Substitutions in a nanobody directed at a HicB family antitoxin

The surface covered by the binder combined a helical face, several strands with exposed hydrophobic side chains, and loops rich in glycine and acidic residues. It belonged to a type II toxin-antitoxin system HicB family antitoxin from Hyphomicrobiales, possibly one domain of that protein. All structures and binding effects described here came from computation, not from measurement.

Target sequence: MDYPIVIAPLSEDDGGGYVALAPDLLGCMSDGETPGEAAVAIQRAIEEWIDLAKRRGMDVPAPGSASKRQAAEKATLLKELRAVATSIDAVEARVDAVERMVREIEEKIEHVGAWERFAVLAGVPAARETVRDKHPS

Starting nanobody sequence: QVQLQESGGGLVQPGGSLRLSCAASGFLFQFLFFRWYRQAPGEEREFVAFIRGSGGKTNYADSVKGRFTISRDNGKNTLYLQMNSLKPEDTAVYFCVAKAPLYPPSWGQGTQVTVSS

Predicted structure:
Amino acid sequence: MDYPIVIAPLSEDDGGGYVALAPDLLGCMSDGETPGEAAVAIQRAIEEWIDLAKRRGMDVPAPGSASKRQAAEKATLLKELRAVATSIDAVEARVDAVERMVREIEEKIEHVGAWERFAVLAGVPAARETVRDKHPS
Amino acid sequence: QVQLQESGGGLVQPGGSLRLSCAASGFLFQFLFFRWYRQAPGEEREFVAFIRGSGGKTNYADSVKGRFTISRDNGKNTLYLQMNSLKPEDTAVYFCVAKAPLYPPSWGQGTQVTVSS
């Protein structure tokens, strides 16, 4: 099985030369003074990584598995973001309902005052009635 | 994920020696590049030494060349810094750092070295 490799120059701070790594095999890397030397060295490092993983009873990732893992992580994040958005929508709906309830109570309070004043003038026990009004925005 | 733990720090007289150790937990010590950094109070972190994985190539800050030696024992998953001819200027917290060029570095917690009469 051919594992994809990445070869990149090393900075002077890292000692110069070139690094090679196998993205599917976490932490599998080697180095050399030239890109060709690094490319040869990484093949042996891949064999050593796989042997070490097998001796420890670890699964050996398949070639190309790093790209599949990144896609799965992105899909999980998108699912979680959608769940958060849905929860925000539900909270907004609850706030709107509470605002309507408060407005209706305020209207009833004003209407009760008007009915009570009318009933006193007319000599009739107060009968309460709700007057609906639109919420101010 | 690599966890790093430094040890071997302490108080030493000028001219003395210490050997710092950095024990690494984790699967892949032999493939990692390692560095030592240090930080004195009120100063920025300063590079001290580097060891590359294959071939064992090393590099040192000018201030420590000839006095400090970085090494690794892959069988023990341990990085070392041998510090000789210590000076008061070497007083600092010393950190080991594991680095793969395309990945974020992993830092140890640090060990204090104090060089004083």

Numbering ran sequentially along each chain, without an antibody scheme. Initially, the binder's CDR1 loop reached from the target's helical face around Trp49 to the strand residues Val19 and Met29. CDR2 met the target's loop around Asp14, along with Asp31 and Glu33, while CDR3 lay against the strands. Each variant was built on the running best and compared with it.

Binding-wise, the p.Phe50Tyr, p.Asn59Tyr variant was predicted to be about unchanged. Both CDR2 tyrosines formed hydrogen bonds: Tyr50 to the backbone of target Asp14, and Tyr59 to target Glu33 and the Gly15 backbone. These bonds may only have replaced ones to water. The starting design remained the running best.

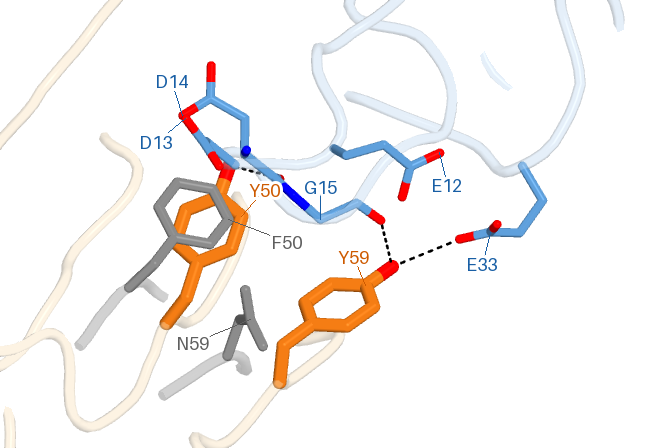
Substitutions p.Phe50Tyr and p.Asn59Tyr near target Asp14, Gly15 and Glu33, with old side chains gray, new ones orange and target residues blue. Throughout, dashed lines are the polar contacts of just the one model drawn; the description keeps to bonds found in a majority of the models.

The next change was p.Phe33Trp, p.Pro101Tyr and p.Tyr103Leu, and the predicted hold on the target was tighter. In CDR1, Trp33 kept target Leu10, Val19 and Met29 and exchanged Asp31 for Asp14. In CDR3, Pro101 had met only target Val19, whereas Tyr101 also covered Leu10 and Leu21. Leu103 made no lasting contact. Larger rings plausibly buried more of this hydrophobic patch, though no single substitution could be credited. All three were carried forward.

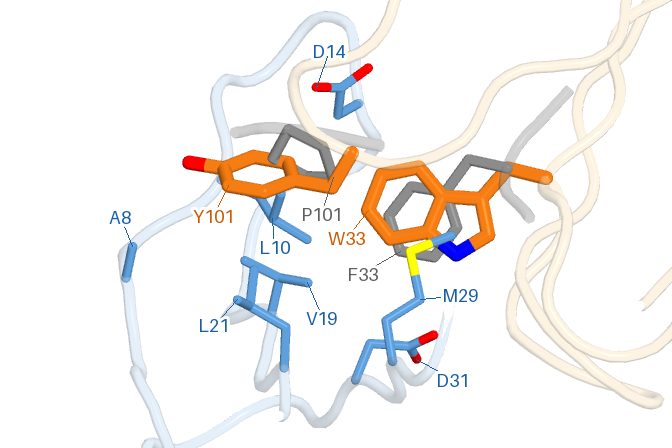
Substitutions p.Phe33Trp and p.Pro101Tyr beside target Leu10, Val19, Leu21 and Met29.

Variant p.Leu28Arg, p.Arg35His behaved in the model as a severely compromised binder. In CDR1, Arg28 still lay on target Trp49 and traded Gly27 for Leu52, bringing charge onto a hydrophobic face. Arg35 had formed salt bridges with target Asp13 and Asp14, and the shorter, mostly neutral histidine held neither. Binder Phe27 also left target Trp49 and Met58. Either substitution could have been costly, and both were dropped.

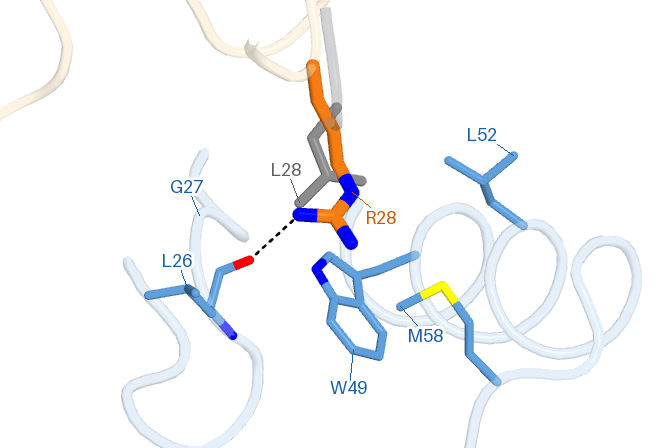
Substitution p.Leu28Arg near target Gly27, Trp49 and Leu52.

For binding, the CDR3 variant p.Ala100Leu, p.Tyr101Glu was computed to be impaired. Leu100 reached target Gly27, where alanine had only grazed Met29. Glu101 kept target Leu21 and hydrogen-bonded to the Gly27 backbone, but gave up Leu10 and Val19. A carboxylate was probably a poor replacement for a ring on these nonpolar residues. The pair was not kept.

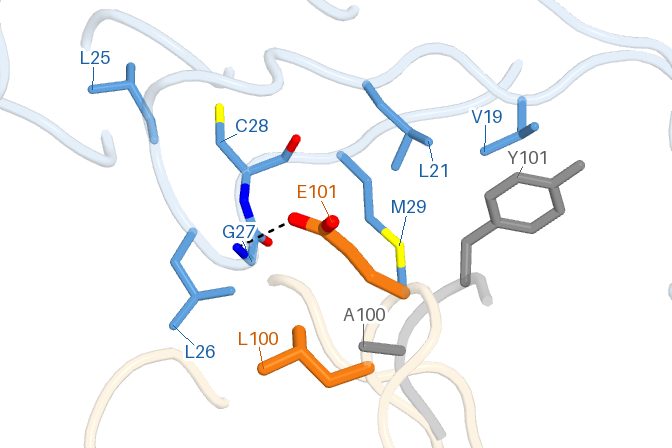
Substitutions p.Tyr101Glu and p.Ala100Leu near target Val19, Leu21, Gly27 and Met29.

With p.Leu28Thr and p.Trp33Met, the modelled hold was looser. Thr28 retained target Gly27 but lost Trp49. Met33 touched only target Leu10, where tryptophan had also spanned Asp14, Val19 and Met29. Both smaller side chains covered less surface, which contacts gained elsewhere apparently did not offset. The running best stood.

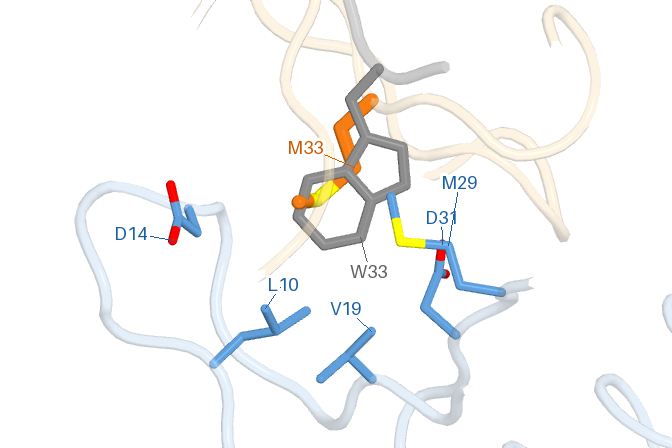
Substitution p.Trp33Met beside target Leu10, Asp14, Val19 and Met29.

Variant p.Gly55Lys, p.Ala100Leu emerged from the prediction as an improved binder. CDR2 position 55 had no stable contact before or after. Leu100, this time alongside Tyr101, rested on target Gly27 and Met29, although binder Arg52 lost its salt bridge to target Glu33. Leucine filling space left by alanine was the visible explanation, but lysine might have helped through attraction to the acidic target. This became the running best.

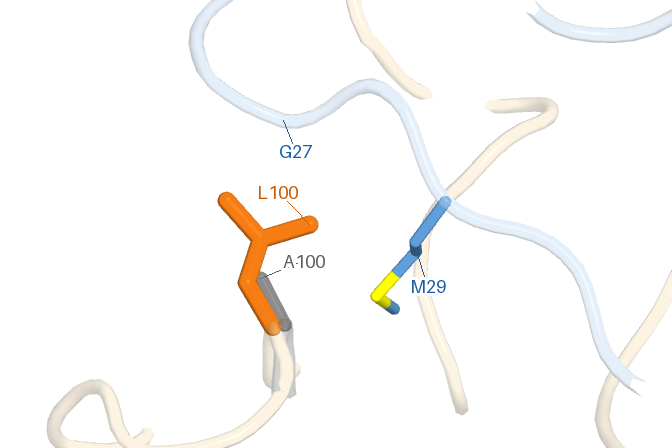
Substitution p.Ala100Leu beside target Gly27 and Met29.

In predicted binding, the p.Gly26Gln, p.Phe50Leu variant was impaired. Gly26 in CDR1 had brushed target Arg56, and glutamine found no steady partner. Leu50 lay against target Asp14, as phenylalanine had. The contacts did little to explain the loss, and neither substitution was retained.

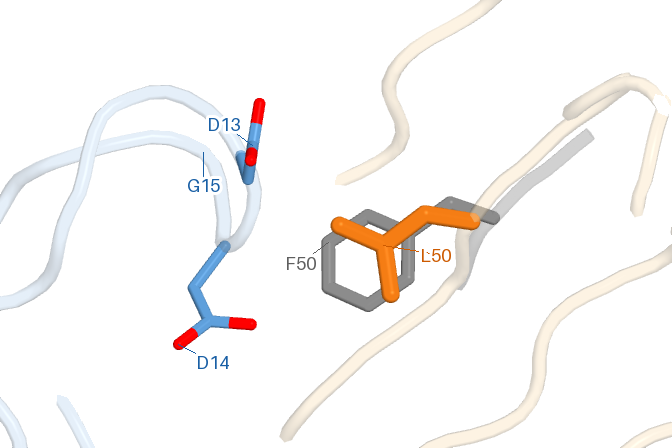
Substitution p.Phe50Leu near target Asp13, Asp14 and Gly15.

The combination p.Phe27Leu, p.Leu28Tyr and p.Phe50Glu gave a much looser computed hold. Binder Phe27 had covered target Trp49, Leu52, Arg56 and Met58, whereas leucine scarcely reached Arg56. Tyr28 exchanged target Gly27 for Leu26 and Trp49. Glu50 lost contact with target Asp14, perhaps through repulsion between like charges. Uncovering much of the helical face probably contributed as well. The variant was discarded.

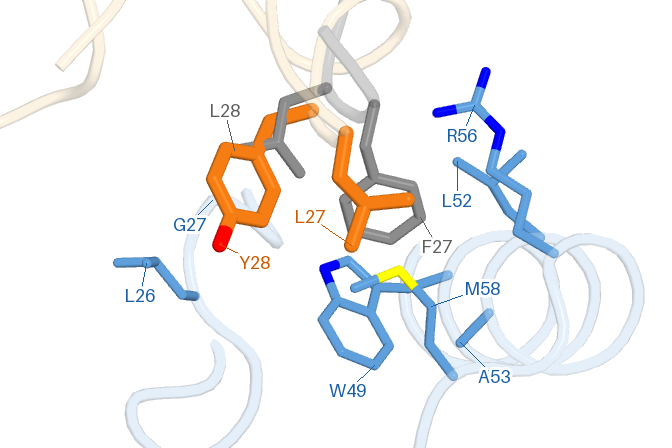
Substitutions p.Phe27Leu and p.Leu28Tyr near target Leu26, Trp49, Leu52, Arg56 and Met58.

Variant p.Gly53Asp, p.Lys99Arg was modelled as roughly equivalent to the running best. CDR2 position 53 only skimmed target Asp31 with either residue. In CDR3, Arg99 lightly touched target Asp14 as well as the Met29 that lysine had grazed. Such marginal contacts fitted the lack of effect, and nothing was carried forward.

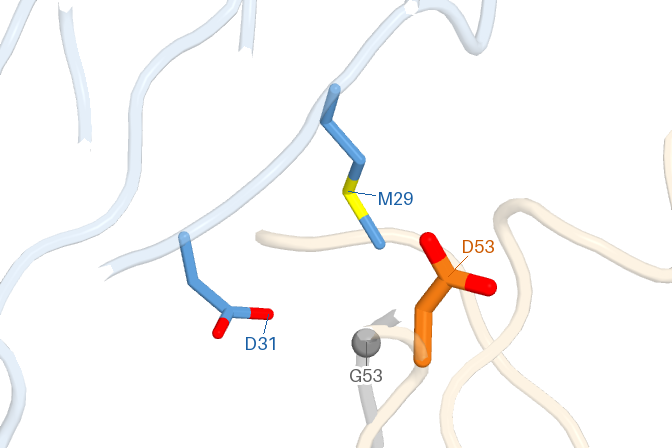
Substitution p.Gly53Asp near target Met29 and Asp31.

Binding-wise, the p.Leu28Asn, p.Leu100Ala, p.Tyr101Phe variant was predicted to be greatly impaired. Asn28 left target Gly27 and hardly met Trp49 and Leu52. Ala100 kept only a faint touch on target Gly27 and Met29. Phe101 held target Val19 and Leu21 while trading Leu10 for Met29. Removing two leucines likely thinned the hydrophobic packing, and the variant was set aside.

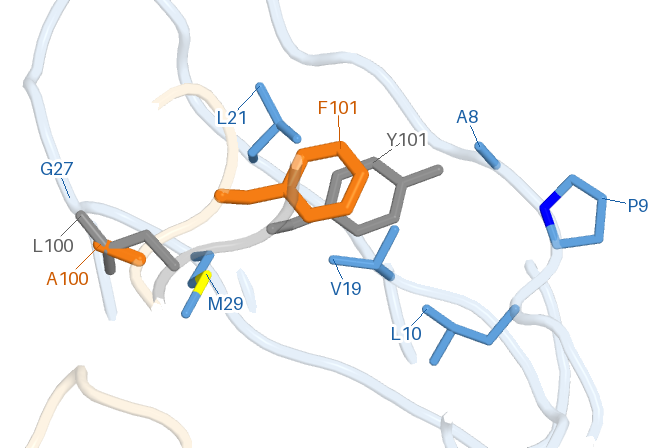
Substitutions p.Tyr101Phe and p.Leu100Ala near target Leu10, Val19, Leu21, Gly27 and Met29.

After p.Trp33Arg, p.Tyr101Pro and p.Leu102Gly, the predicted hold was far looser. The variant could not be placed reliably on the target, so its contacts were unknown. Binder Leu102 had lacked a steady partner, but Trp33 and Tyr101 had together covered target Leu10, Val19, Leu21 and Met29. Losing both rings, one to a charged residue, was a plausible cause. The running best was kept.

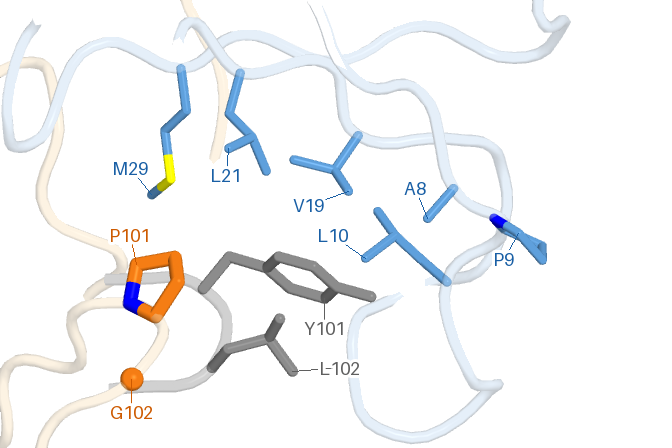
Substitutions p.Tyr101Pro and p.Leu102Gly, laid onto the earlier design's pose, near target Leu10, Val19, Leu21 and Met29.

Variant p.Leu100Trp, p.Tyr101Phe behaved computationally as a compromised binder. Trp100 moved to target Leu26, abandoning Gly27 and Met29. Phe101 retained all of tyrosine's partners and added target Met29. This suggested that tryptophan was too bulky for leucine's place, though loss of the tyrosine hydroxyl could also have mattered. Neither was adopted.

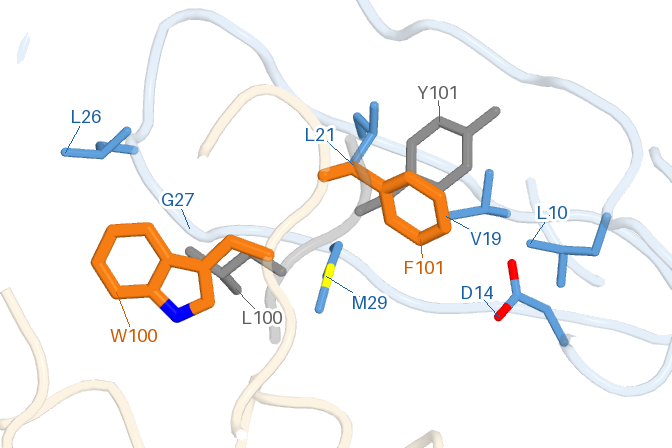
Substitutions p.Tyr101Phe and p.Leu100Trp near target Val19, Leu21, Leu26, Gly27 and Met29.

For binding, the p.Leu28Phe, p.Lys99Asn variant was computed to be improved. Leu28 had rested on target Gly27 alone, while Phe28 spread across Trp49, Leu52, Ala53, Arg56 and Met58. Its binder neighbor Phe27 moved off the helix onto target Leu26 and Gly27, so the two positions effectively swapped roles. Asn99, like lysine, just brushed target Met29. The rearranged rings seemed the likelier source of the gain, and both substitutions entered the running best.

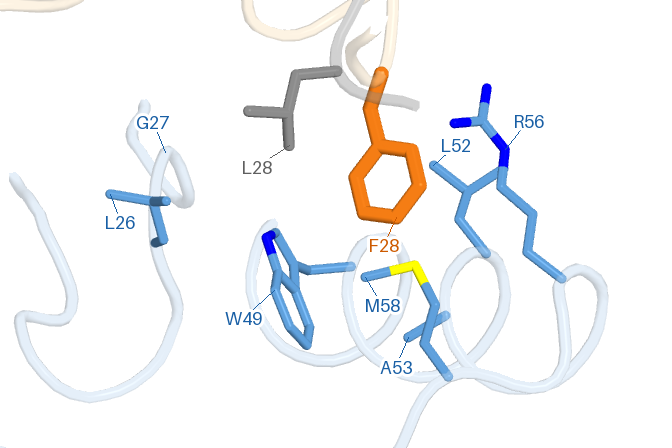
Substitution p.Leu28Phe beside target Trp49, Leu52, Ala53, Arg56 and Met58.

The change to p.Phe31Ser and p.Leu100Val left the modelled hold looser. Phe31 in CDR1 had lain on target Ala45 and Trp49, and serine instead hydrogen-bonded to the Gly27 and Met29 backbone. Val100 kept leucine's partners. The binder shifted, with its Phe27 returning to the target's helix. The new polar bonds apparently did not make up for the missing ring, and the variant was dropped.

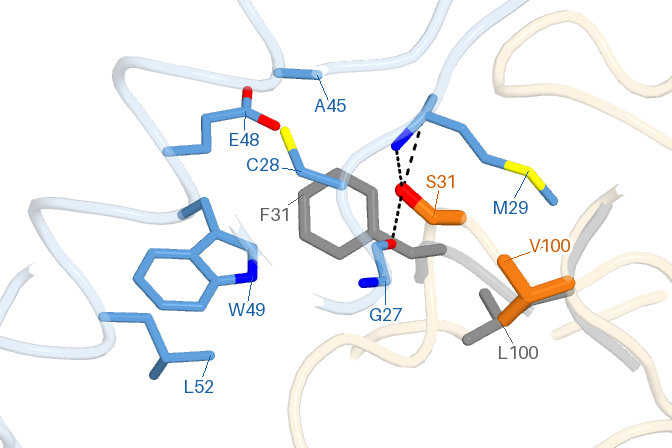
Substitutions p.Phe31Ser and p.Leu100Val near target Gly27, Met29, Ala45 and Trp49.

Variant p.Phe28Ile, p.Leu100Ala was predicted to be a heavily compromised binder. Of phenylalanine's broad contact with the target, Ile28 retained only a light touch on Trp49. Ala100 kept target Met29 but lost Gly27. Hydrophobicity without sufficient reach seemed inadequate here, and the running best stayed.

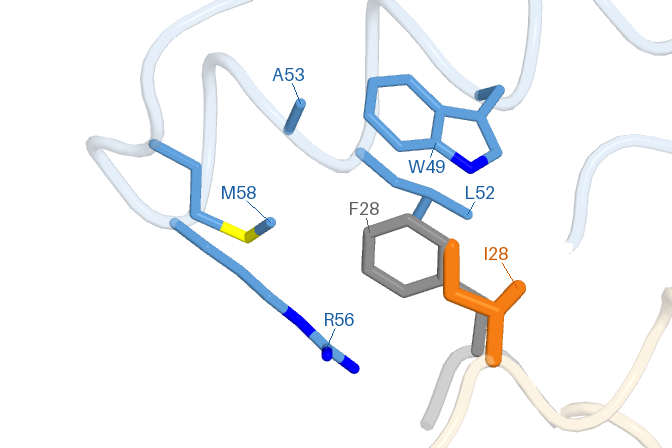
Substitution p.Phe28Ile near target Trp49, Leu52, Ala53, Arg56 and Met58.

In modelled binding, the p.Phe28Ile, p.Leu100Ala, p.Tyr101Phe variant was strongly impaired. Ile28 and Ala100 lost the same contacts as before. Phe101 kept target Leu10, Val19 and Leu21 and added Ala8, but this did not rescue the other two substitutions. None was retained.

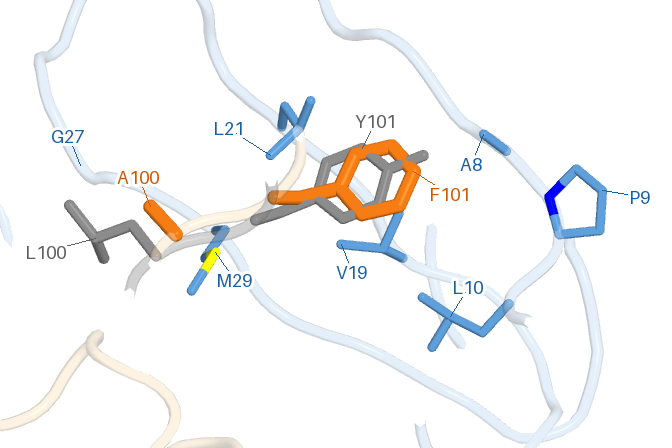
Substitutions p.Tyr101Phe and p.Leu100Ala near target Ala8, Leu10, Val19, Leu21, Gly27 and Met29.

With p.Trp33Leu, p.Arg52Tyr and p.Lys57Asn, the computed hold was much looser. Leu33 kept target Met29 but lost Leu10 and Asp14. In CDR2, Arg52 had formed a salt bridge with target Asp31 and hydrogen bonds to the Asp14 and Gly16 backbone, all of which tyrosine merely grazed. Asn57 replaced lysine's bonds to target Glu33 and the Gly15 backbone with a hydrogen bond to Asp31. Lost charge pairing and reduced packing probably both counted, and the variant was discarded.

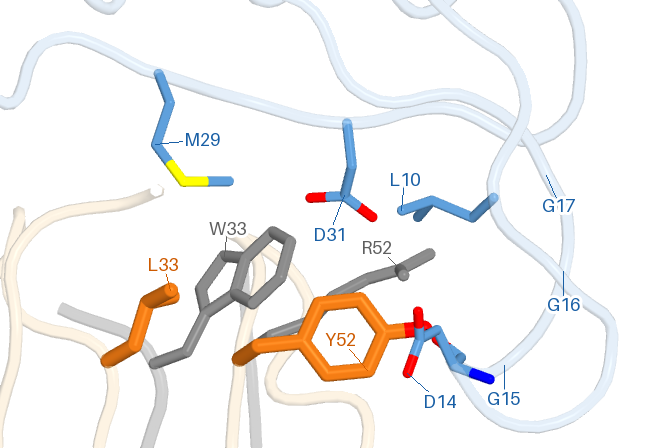
Substitutions p.Arg52Tyr and p.Trp33Leu near target Leu10, Asp14, Gly16, Met29 and Asp31.

The best design overall carried p.Leu28Phe, p.Phe33Trp, p.Gly55Lys, p.Lys99Asn, p.Ala100Leu, p.Pro101Tyr and p.Tyr103Leu. It was predicted to bind far better than the start, with a confidently modelled interface.

Final nanobody sequence: QVQLQESGGGLVQPGGSLRLSCAASGFFFQFLWFRWYRQAPGEEREFVAFIRGSKGKTNYADSVKGRFTISRDNGKNTLYLQMNSLKPEDTAVYFCVANLYLLPPSWGQGTQVTVSS

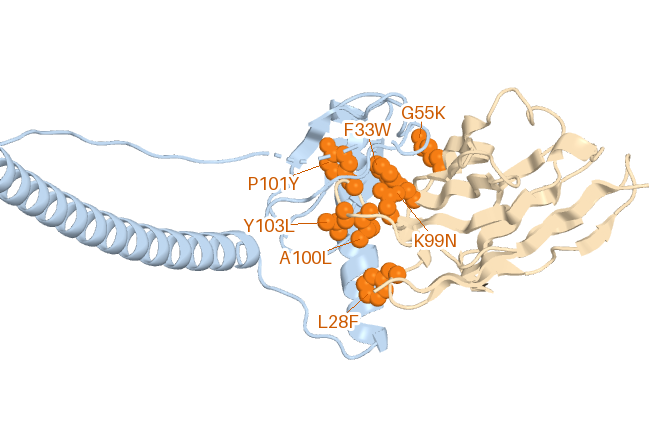
The final complex, with the target pale blue, the binder pale orange and side chains differing from the start as orange spheres.

Since substitutions always came in groups, preferences at single positions remained inferences. On the target's helical face around Trp49, the predictions favored phenylalanines at binder positions 28 and 31, with binder Phe27 beside them on target Leu26 and Gly27. Over target Leu10, Val19, Leu21 and Met29, they favored large rings, namely binder Trp33 and Tyr101. Binder position 100 appeared to suit a medium-sized leucine against target Gly27 and Met29. For target Asp14, Asp31 and Glu33, they favored the positive charges of binder Arg35, Arg52 and Lys57, respectively, with a ring at binder position 50 against target Asp14. Binder Lys55, Asn99 and Leu103 came along with little or no contact. The predictions argued against shrinking the hydrophobic side chains or making them charged, placing tryptophan at binder position 100, removing the basic residues that paired with the target's acids, and relying on extra hydrogen bonds in place of packing.